# Nanobody substitutions against a bacterial MerR family transcriptional regulator

Target sequence: MADDPRIPDKQFFRIGEVARLAGVKPHVLRFWETQFRSLKPEKSKSNHRVYGRADVGLVLRIRDLLYDEGFTIAGARRQLGEEVVSEIPAHTREVLQSVRNEVQELLRLVRE

Starting nanobody, numbered sequentially along the chain: QVQLVESGGGLVQPGGSLRLSCVASGFSISDDVMNWFRQAPGKEREFVAGVTPGDSYTYYADSVKGRFTVSRDDAKNTVYLQMNSLKPEDTGVYYCKRQGPYSPRSLWGQGTQVTVSS

Here is the predicted structure of the unmutated complex.
């Protein structure tokens, strides 16, 4: 797994840093923690969230899925393999989407 | 109108330098992550460099590390990409991208062409 250049070379990040790296508000990260079971930052002795490098990587991936790729939260969970329903391989989902798009295009052509 | 406008591209010989600018209009970039991407003919858009709010962290694709420098001037609402030691492989359309806490979608500029050729 290649290092993500977006993640600074250190091991631990506070929620404010992660928010700045991801271009989101801290409360969005707290919300994502409730929505993505894989996102489980540890708590410090002061009960502050401490994100590891893997947590930051996951945050950046979630952001890309939701904000750049247009997934819903449920769709993003499936891409990350978090739910039983997301056992459907990404390739199969792409094929199903492609078939749906082809059917819709054929219907458009018939109607003209 | 909210937009990003890139400029500073052009034709340059290998080993030369260019400085790209990305001027934001309709919003302040001060809280935003700002990135540069590029796209060569027939290839997918690829990441080049990025800078977080307040210049707190800059990061680069391996292919440009040591040659390119990204920076921001929030007072001018502008992001820069200094490109040194340019190679033909750097040829492409360079895009500025905004990712910020106040907008759920990334914003892209229209791009500026950089051509590195003899």
């Amino acid at each position: 797994m290649a290092d993500d250049p977006r993640i600074p070379d250190k091991q631990f990040f506070r929620i404010g840093e992660v928010a700045r790296l991801a271009g989101v508000k801290p409360h969005v990260l707290r919300f994502w923690e409730t929505q993505f079971r894989s996102l489980k930052p540890e708590k410090s002795k002061s009960n502050h969230r401490v994100y590891g490098r893997a947590d930051v990587g996951l945050v950046l991936r979630i952001r890309d899925l939701l904000y750049d790729e247009g997934f819903t939260i449920a769709g993003a969970r499936r891409q990350l393999g978090e739910e039983v329903v997301s056992e459907i391989p990404a390739h199969t989902r792409e094929v199903l989407q492609s078939v749906r798009n082809e059917v819709q295009e054929l219907l458009r052509l018939v109607r003209e | 109108q909210v937009q990003l406008v890139e400029s500073g591209g052009g034709l340059v010989q290998p080993g030369g330098s260019l400085r790209l600018s990305c001027v934001a209009s309709g919003f302040s970039i001060s809280d935003d992550v700002m990135n540069w991407f590029r796209q060569a003919p027939g290839k997918e858009r690829e990441f080049v460099a990025g800078v977080t709010p307040g210049d707190s962290y800059t990061y680069y694709a391996d292919s440009v590390k040591g040659r390119f420098t990204v920076s921001r001037d929030d007072a001018k609402n502008t992001v820069y990409l200094q490109m040194n030691s340019l190679k033909p492989e750097d040829t492409g359309v360079y895009y500025c991208k905004r990712q910020g806490p106040y907008s759920p979608r990334s914003l892209w500029g229209q791009g500026t062409q950089v051509t590195v050729s003899s």

All structures and binding outcomes here came from prediction rather than measurement.

## Round 1: Y59→W

Y59, in the binder's CDR2, lay against target loop residues P5 and R6. With tryptophan there, predicted affinity was far lower, and the starting design remained the parent sequence. The model could not place the variant reliably, leaving no contacts to explain why the exchange of aromatic rings fared so poorly in this sequence.

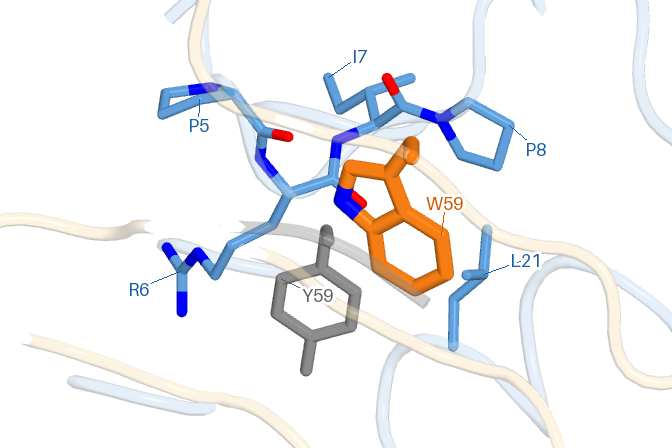
Y59→W near target P5, R6, P8 and L21, with the old side chain gray, the new one orange and target residues blue. Throughout, dashed lines are the polar contacts of just the one model drawn; the text follows the consensus of the predictions, so the two can differ.

## Round 2: P53→E

P53 in CDR2 only grazed the target's R20. The glutamate variant ranked far worse and was dropped. Although glutamate can pair with arginine, no dependable binding mode emerged. This part of the loop may have had little room for a long side chain.

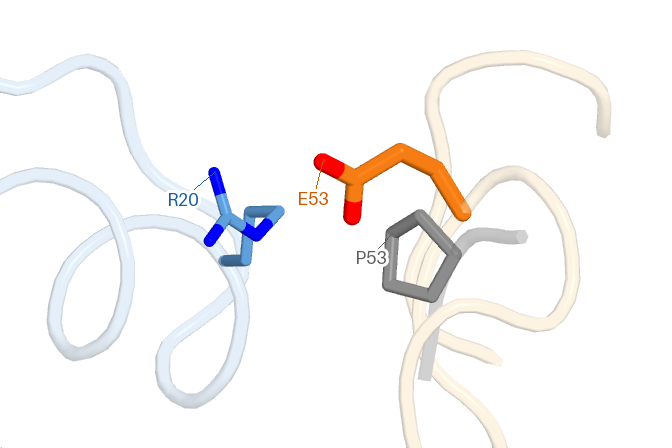
P53→E beside target R20.

## Round 3: G100→P

G100 in CDR3 made marginal contact with target G23. Proline was computed to be highly unfavorable, so glycine stayed. The complex was too uncertain to interpret, but proline restricts the backbone and lacks an amide hydrogen, and either property could have disturbed the loop.

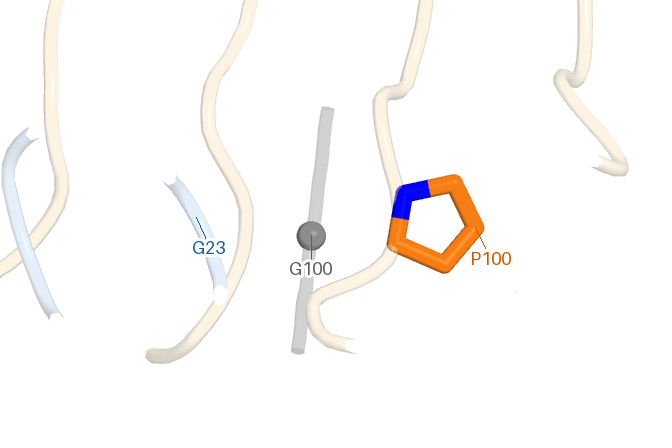
G100→P beside target G23.

## Round 4: Q99→Y/R105→Y

Both substitutions were in CDR3, where Q99 rested on target R63 and R105 had no consistent partner. The double variant ranked better and became the parent sequence.

Y99 kept the R63 contact and also packed against and hydrogen-bonded to target D68, while Y105 still had no stable contact. The backbones of binder G100 and target G23 formed a hydrogen bond, and binder P104 lost touch with target Y67. A ring for packing and a hydroxyl for the acid made Y99 a plausible source of the gain, but neither substitution was tested alone.

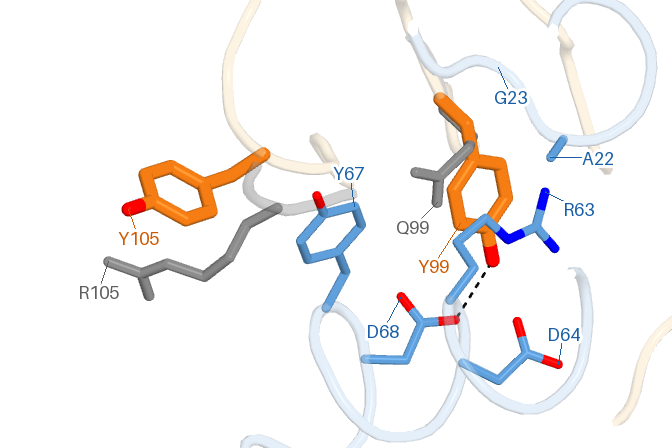
Q99→Y/R105→Y with target G23, R63, D64, Y67 and D68.

## Round 5: P53→G

Binder P53 was still only brushing target R20. Glycine made the design more likely to bind, by the model, and was carried forward.

G53 was just as marginal a contact. The differences appeared in CDR3, where Y99 gained a hydrogen bond to target D64 and G100 lost its backbone bond to G23. Removing the proline ring may have given CDR2 the space or flexibility to let the whole binder settle differently.

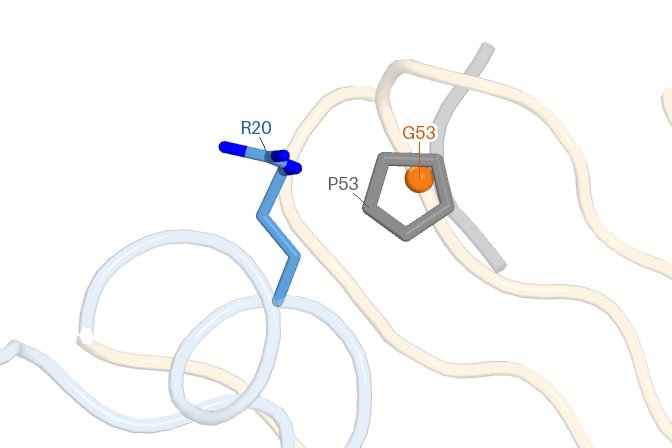
P53→G beside target R20.

## Round 6: Y99→D

Binder Y99 now packed against target R63 and D68 and hydrogen-bonded to D64 and D68. Aspartate was expected to hurt badly and was not kept. No trustworthy complex was predicted. The substitution removed the ring and would have brought a negative charge toward the target's acids, a likely mismatch despite the nearby R63.

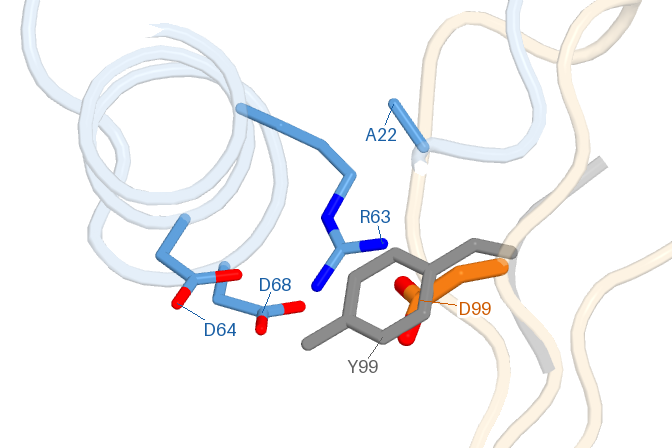
Y99→D overlaid on the parent pose, with target A22, R63, D64 and D68.

## Round 7: S106→Y

S106 in CDR3 touched target Y67 and hydrogen-bonded to D68. Predicted affinity was lower with tyrosine, and the parent sequence was retained.

Y106 still contacted Y67, but its bond to D68 was gone, as was the bond from binder Y99 to D64. New contacts did not compensate: binder V33 met G23, Y99 met Y67, and K97 bonded to the Y67 backbone. The short serine probably placed its hydroxyl better for this acidic patch.

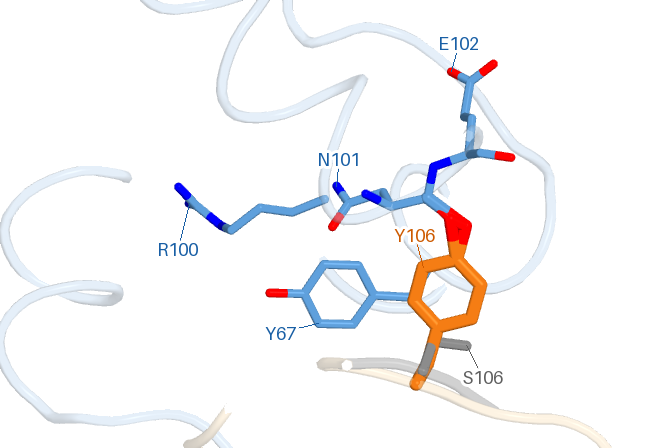
S106→Y in the variant's pose, with target Y67, R100, N101 and E102.

## Round 8: Y59→T

Binder Y59 continued to cover target P5 and R6. Threonine ranked far worse and was discarded. The binder adopted a different pose in which T59 had no lasting target contact. A short, branched side chain probably could not supply the broad surface that the ring had offered this loop.

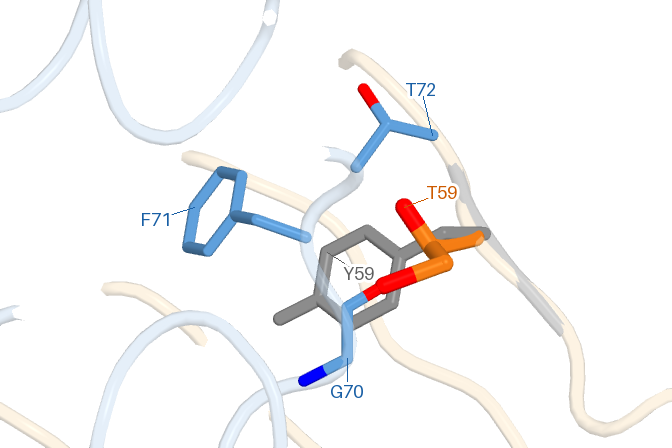
Y59→T in the variant's pose, with target G70, F71 and T72.

## Round 9: Y102→E

Y102 in CDR3 leaned on target K25. Glutamate left predicted affinity about the same, so the parent sequence kept tyrosine. E102 formed a salt bridge with K25, which apparently made up for the lost ring packing and no more. Charge pairs exposed to water often bring little net gain.

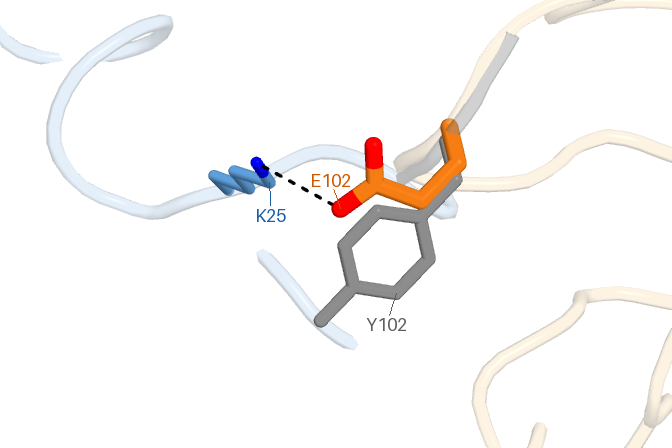
Y102→E beside target K25.

## Round 10: Y59→R

This substitution again replaced the binder ring lying on target P5 and R6. By the model, the arginine variant was much less likely to bind, and it was set aside. Its placement was unreliable. Arginine is long but lacks a broad aromatic face, and its charge may have been unwelcome next to R6.

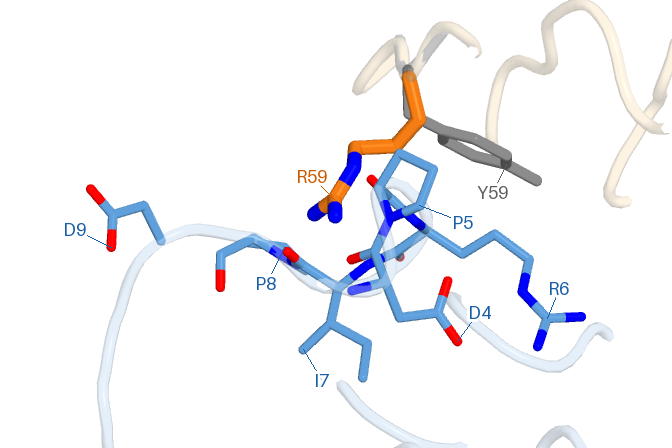
Y59→R overlaid on the parent pose, with the target loop from D4 to D9.

## Round 11: Y59→W

Tryptophan again replaced the Y59 that contacted target P5 and R6, now in a parent sequence carrying G53, Y99 and Y105. Predicted affinity was higher, and W59 was carried forward.

W59 hydrogen-bonded to the R6 backbone and packed against R6, P8 and L21. Binder V33 also reached L21, and framework residue F47 met P5 and R6. In exchange, binder Y57 gave up its R6 packing and its bonds to the P5 and I7 backbones.

The larger indole seemed to bridge the target's loop and the helix bearing L21, with its NH available as a donor. Because the same substitution had ranked far worse in round 1, its benefit evidently depended on one or more of the intervening changes, perhaps through a better-anchored CDR3 or a more flexible CDR2.

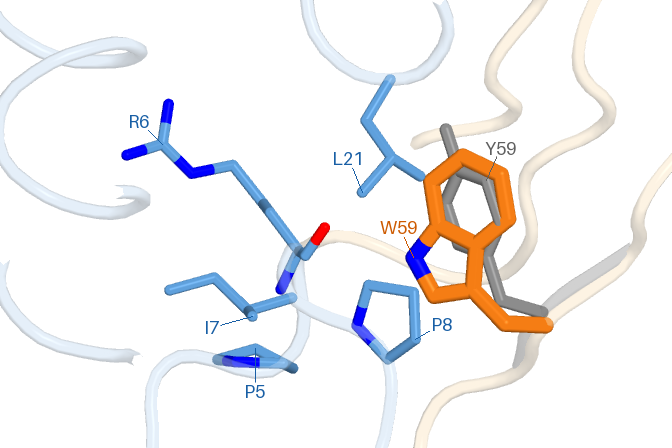
Y59→W in the variant's pose, with target P5, R6, I7, P8 and L21.

## Round 12: Y57→M/Y105→S

In the new parent sequence, Y57 in CDR2 sat on target P8, and Y105 in CDR3 had come to rest on Y67. Together the substitutions were computed to be unfavorable, and neither was kept.

M57 preserved the P8 contact, whereas S105 had no steady partner. Binder Y102 lost a hydrogen bond to K25, and S106 lost one to the Y67 backbone, although P101 gained contact with V24 and P104 with Y67. Losing the ring at 105 may have loosened CDR3, but the methionine could also have contributed.

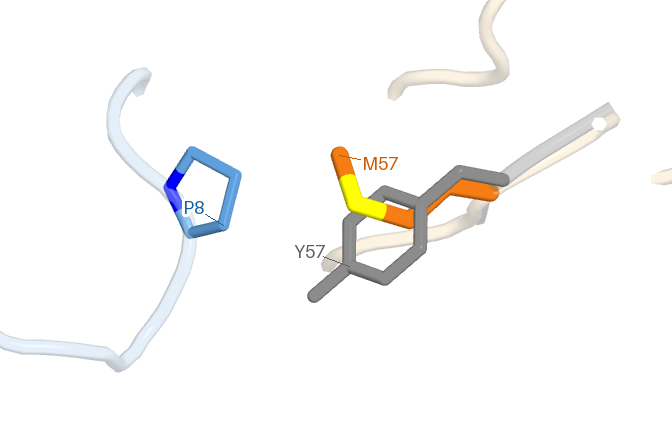
The Y57→M substitution beside target P8.

## Round 13: G53→F/Y57→L

Within CDR2, G53 scarcely reached target R20, and Y57 lay on P8. This pair ranked far worse and was dropped. The model found no convincing arrangement. Crowding at 53 would fit the earlier results with glutamate and glycine, though it could not be separated from the loss of the ring at 57.

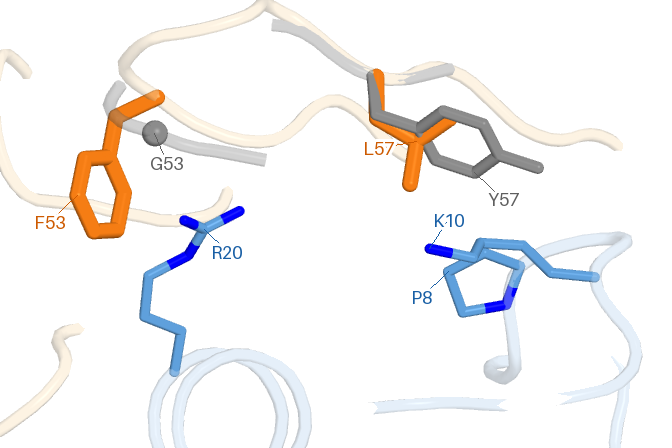
G53→F/Y57→L with target P8, K10 and R20.

## Round 14: T52→Q

T52 in CDR2 nestled against R20 and L21 on a target helix. Glutamine gave a far lower predicted affinity, so threonine remained. Without a reliable complex the cause was uncertain, but a longer, more polar side chain may have fitted poorly against the leucine.

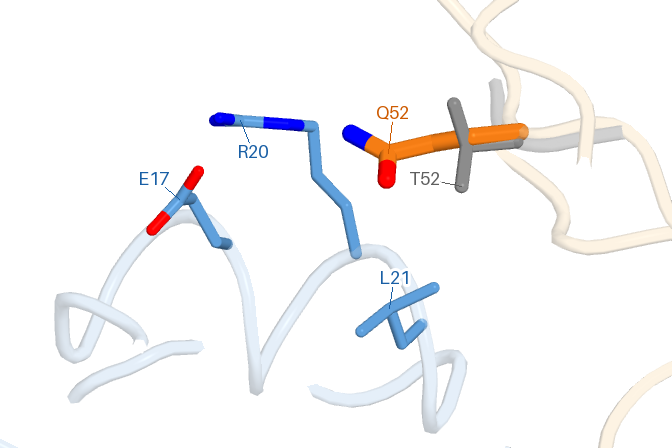
T52→Q overlaid on the parent pose, with target E17, R20 and L21.

## Round 15: Y99→W

Binder Y99 still packed against target R63 and D68 while bonding to D64 and D68. Tryptophan was expected to hurt severely and was rejected. The variant had no well-defined placement. Taken with the aspartate result, this suggested that the site favored tyrosine's particular size and terminal hydroxyl, which another aromatic did not reproduce.

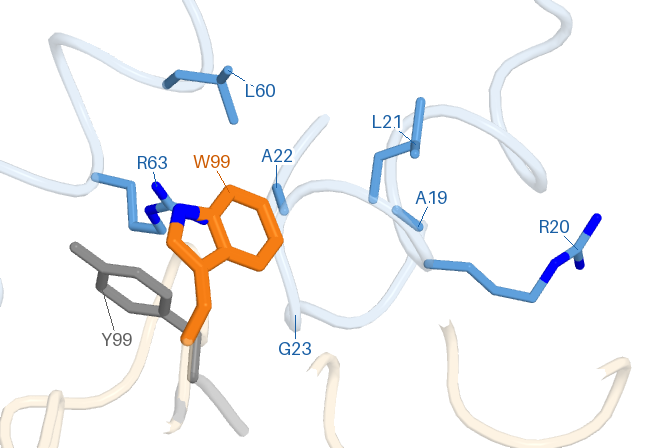
Y99→W overlaid on the parent pose, with target A19 through G23, L60 and R63.

## Round 16: Y105→E

Binder Y105 lay against target Y67. The glutamate variant ranked far worse, leaving the parent sequence unchanged. No credible pose was obtained. As with serine in round 12, the contact between rings would have been lost, and the added negative charge may also have been repelled by nearby target D68.

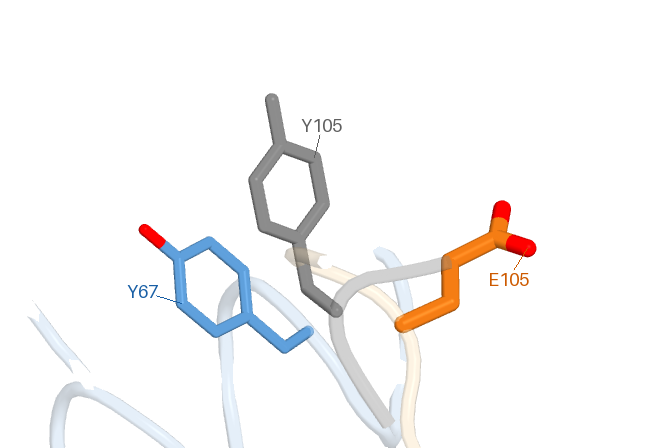
Y105→E beside target Y67.

## Round 17: Y102→F

Binder Y102 was hydrogen-bonded to target K25. Phenylalanine made binding much less likely, by the model, and tyrosine was retained. The predicted complex was unreliable, but chemically the substitution removed only the hydroxyl. Since glutamate had been tolerated in an earlier parent sequence, an oxygen able to engage the lysine may have mattered more than the ring.

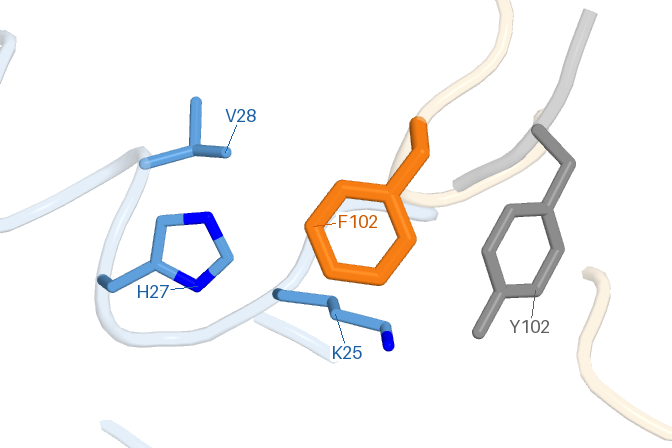
Y102→F overlaid on the parent pose, with target K25, H27 and V28.

## The final design and the target's preferences

The best design was the one from round 11, carrying P53→G/Y59→W/Q99→Y/R105→Y. It ranked far better than the start, and its interface was predicted with confidence.

Final sequence: QVQLVESGGGLVQPGGSLRLSCVASGFSISDDVMNWFRQAPGKEREFVAGVTGGDSYTWYADSVKGRFTVSRDDAKNTVYLQMNSLKPEDTGVYYCKRYGPYSPYSLWGQGTQVTVSS

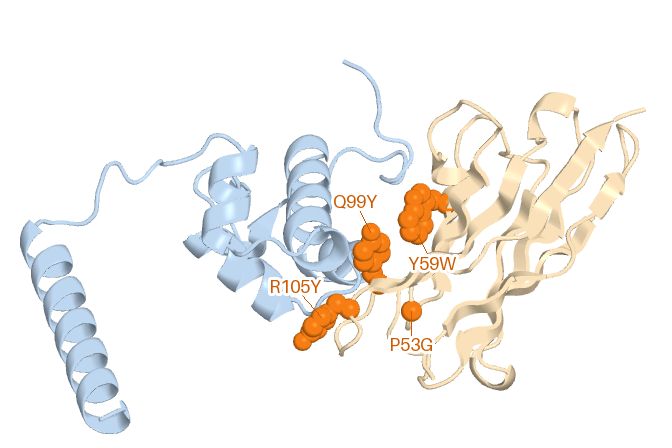
The final complex, with the target pale blue, the binder pale orange and the side chains that differ from the start as orange spheres.

Around target P5, R6, P8 and L21, the predictions favored aromatic cover from binder W59, supported by F47, Y57 and V33. Tryptophan helped only after other substitutions were in place, and threonine and arginine were poor replacements for the ring at 59. Beside target R20 and L21, compact residues were preferred: threonine at 52 and glycine at 53, with binder D55 forming a salt bridge to R20.

On the target helix bearing R63, D64, Y67 and D68, the model favored hydrogen-bond donors and tyrosine packing. Binder Y99 engaged both acids, K97 paired with D68, the small S106 bonded to D68 and the Y67 backbone, and Y105 covered Y67. Target K25, contacted by binder P101, appeared to want a polar acceptor at 102.

The predictions argued against acids at 99 or 105, extra bulk at 52, 53, 99 or 106, proline at 100 and a purely nonpolar ring at 102.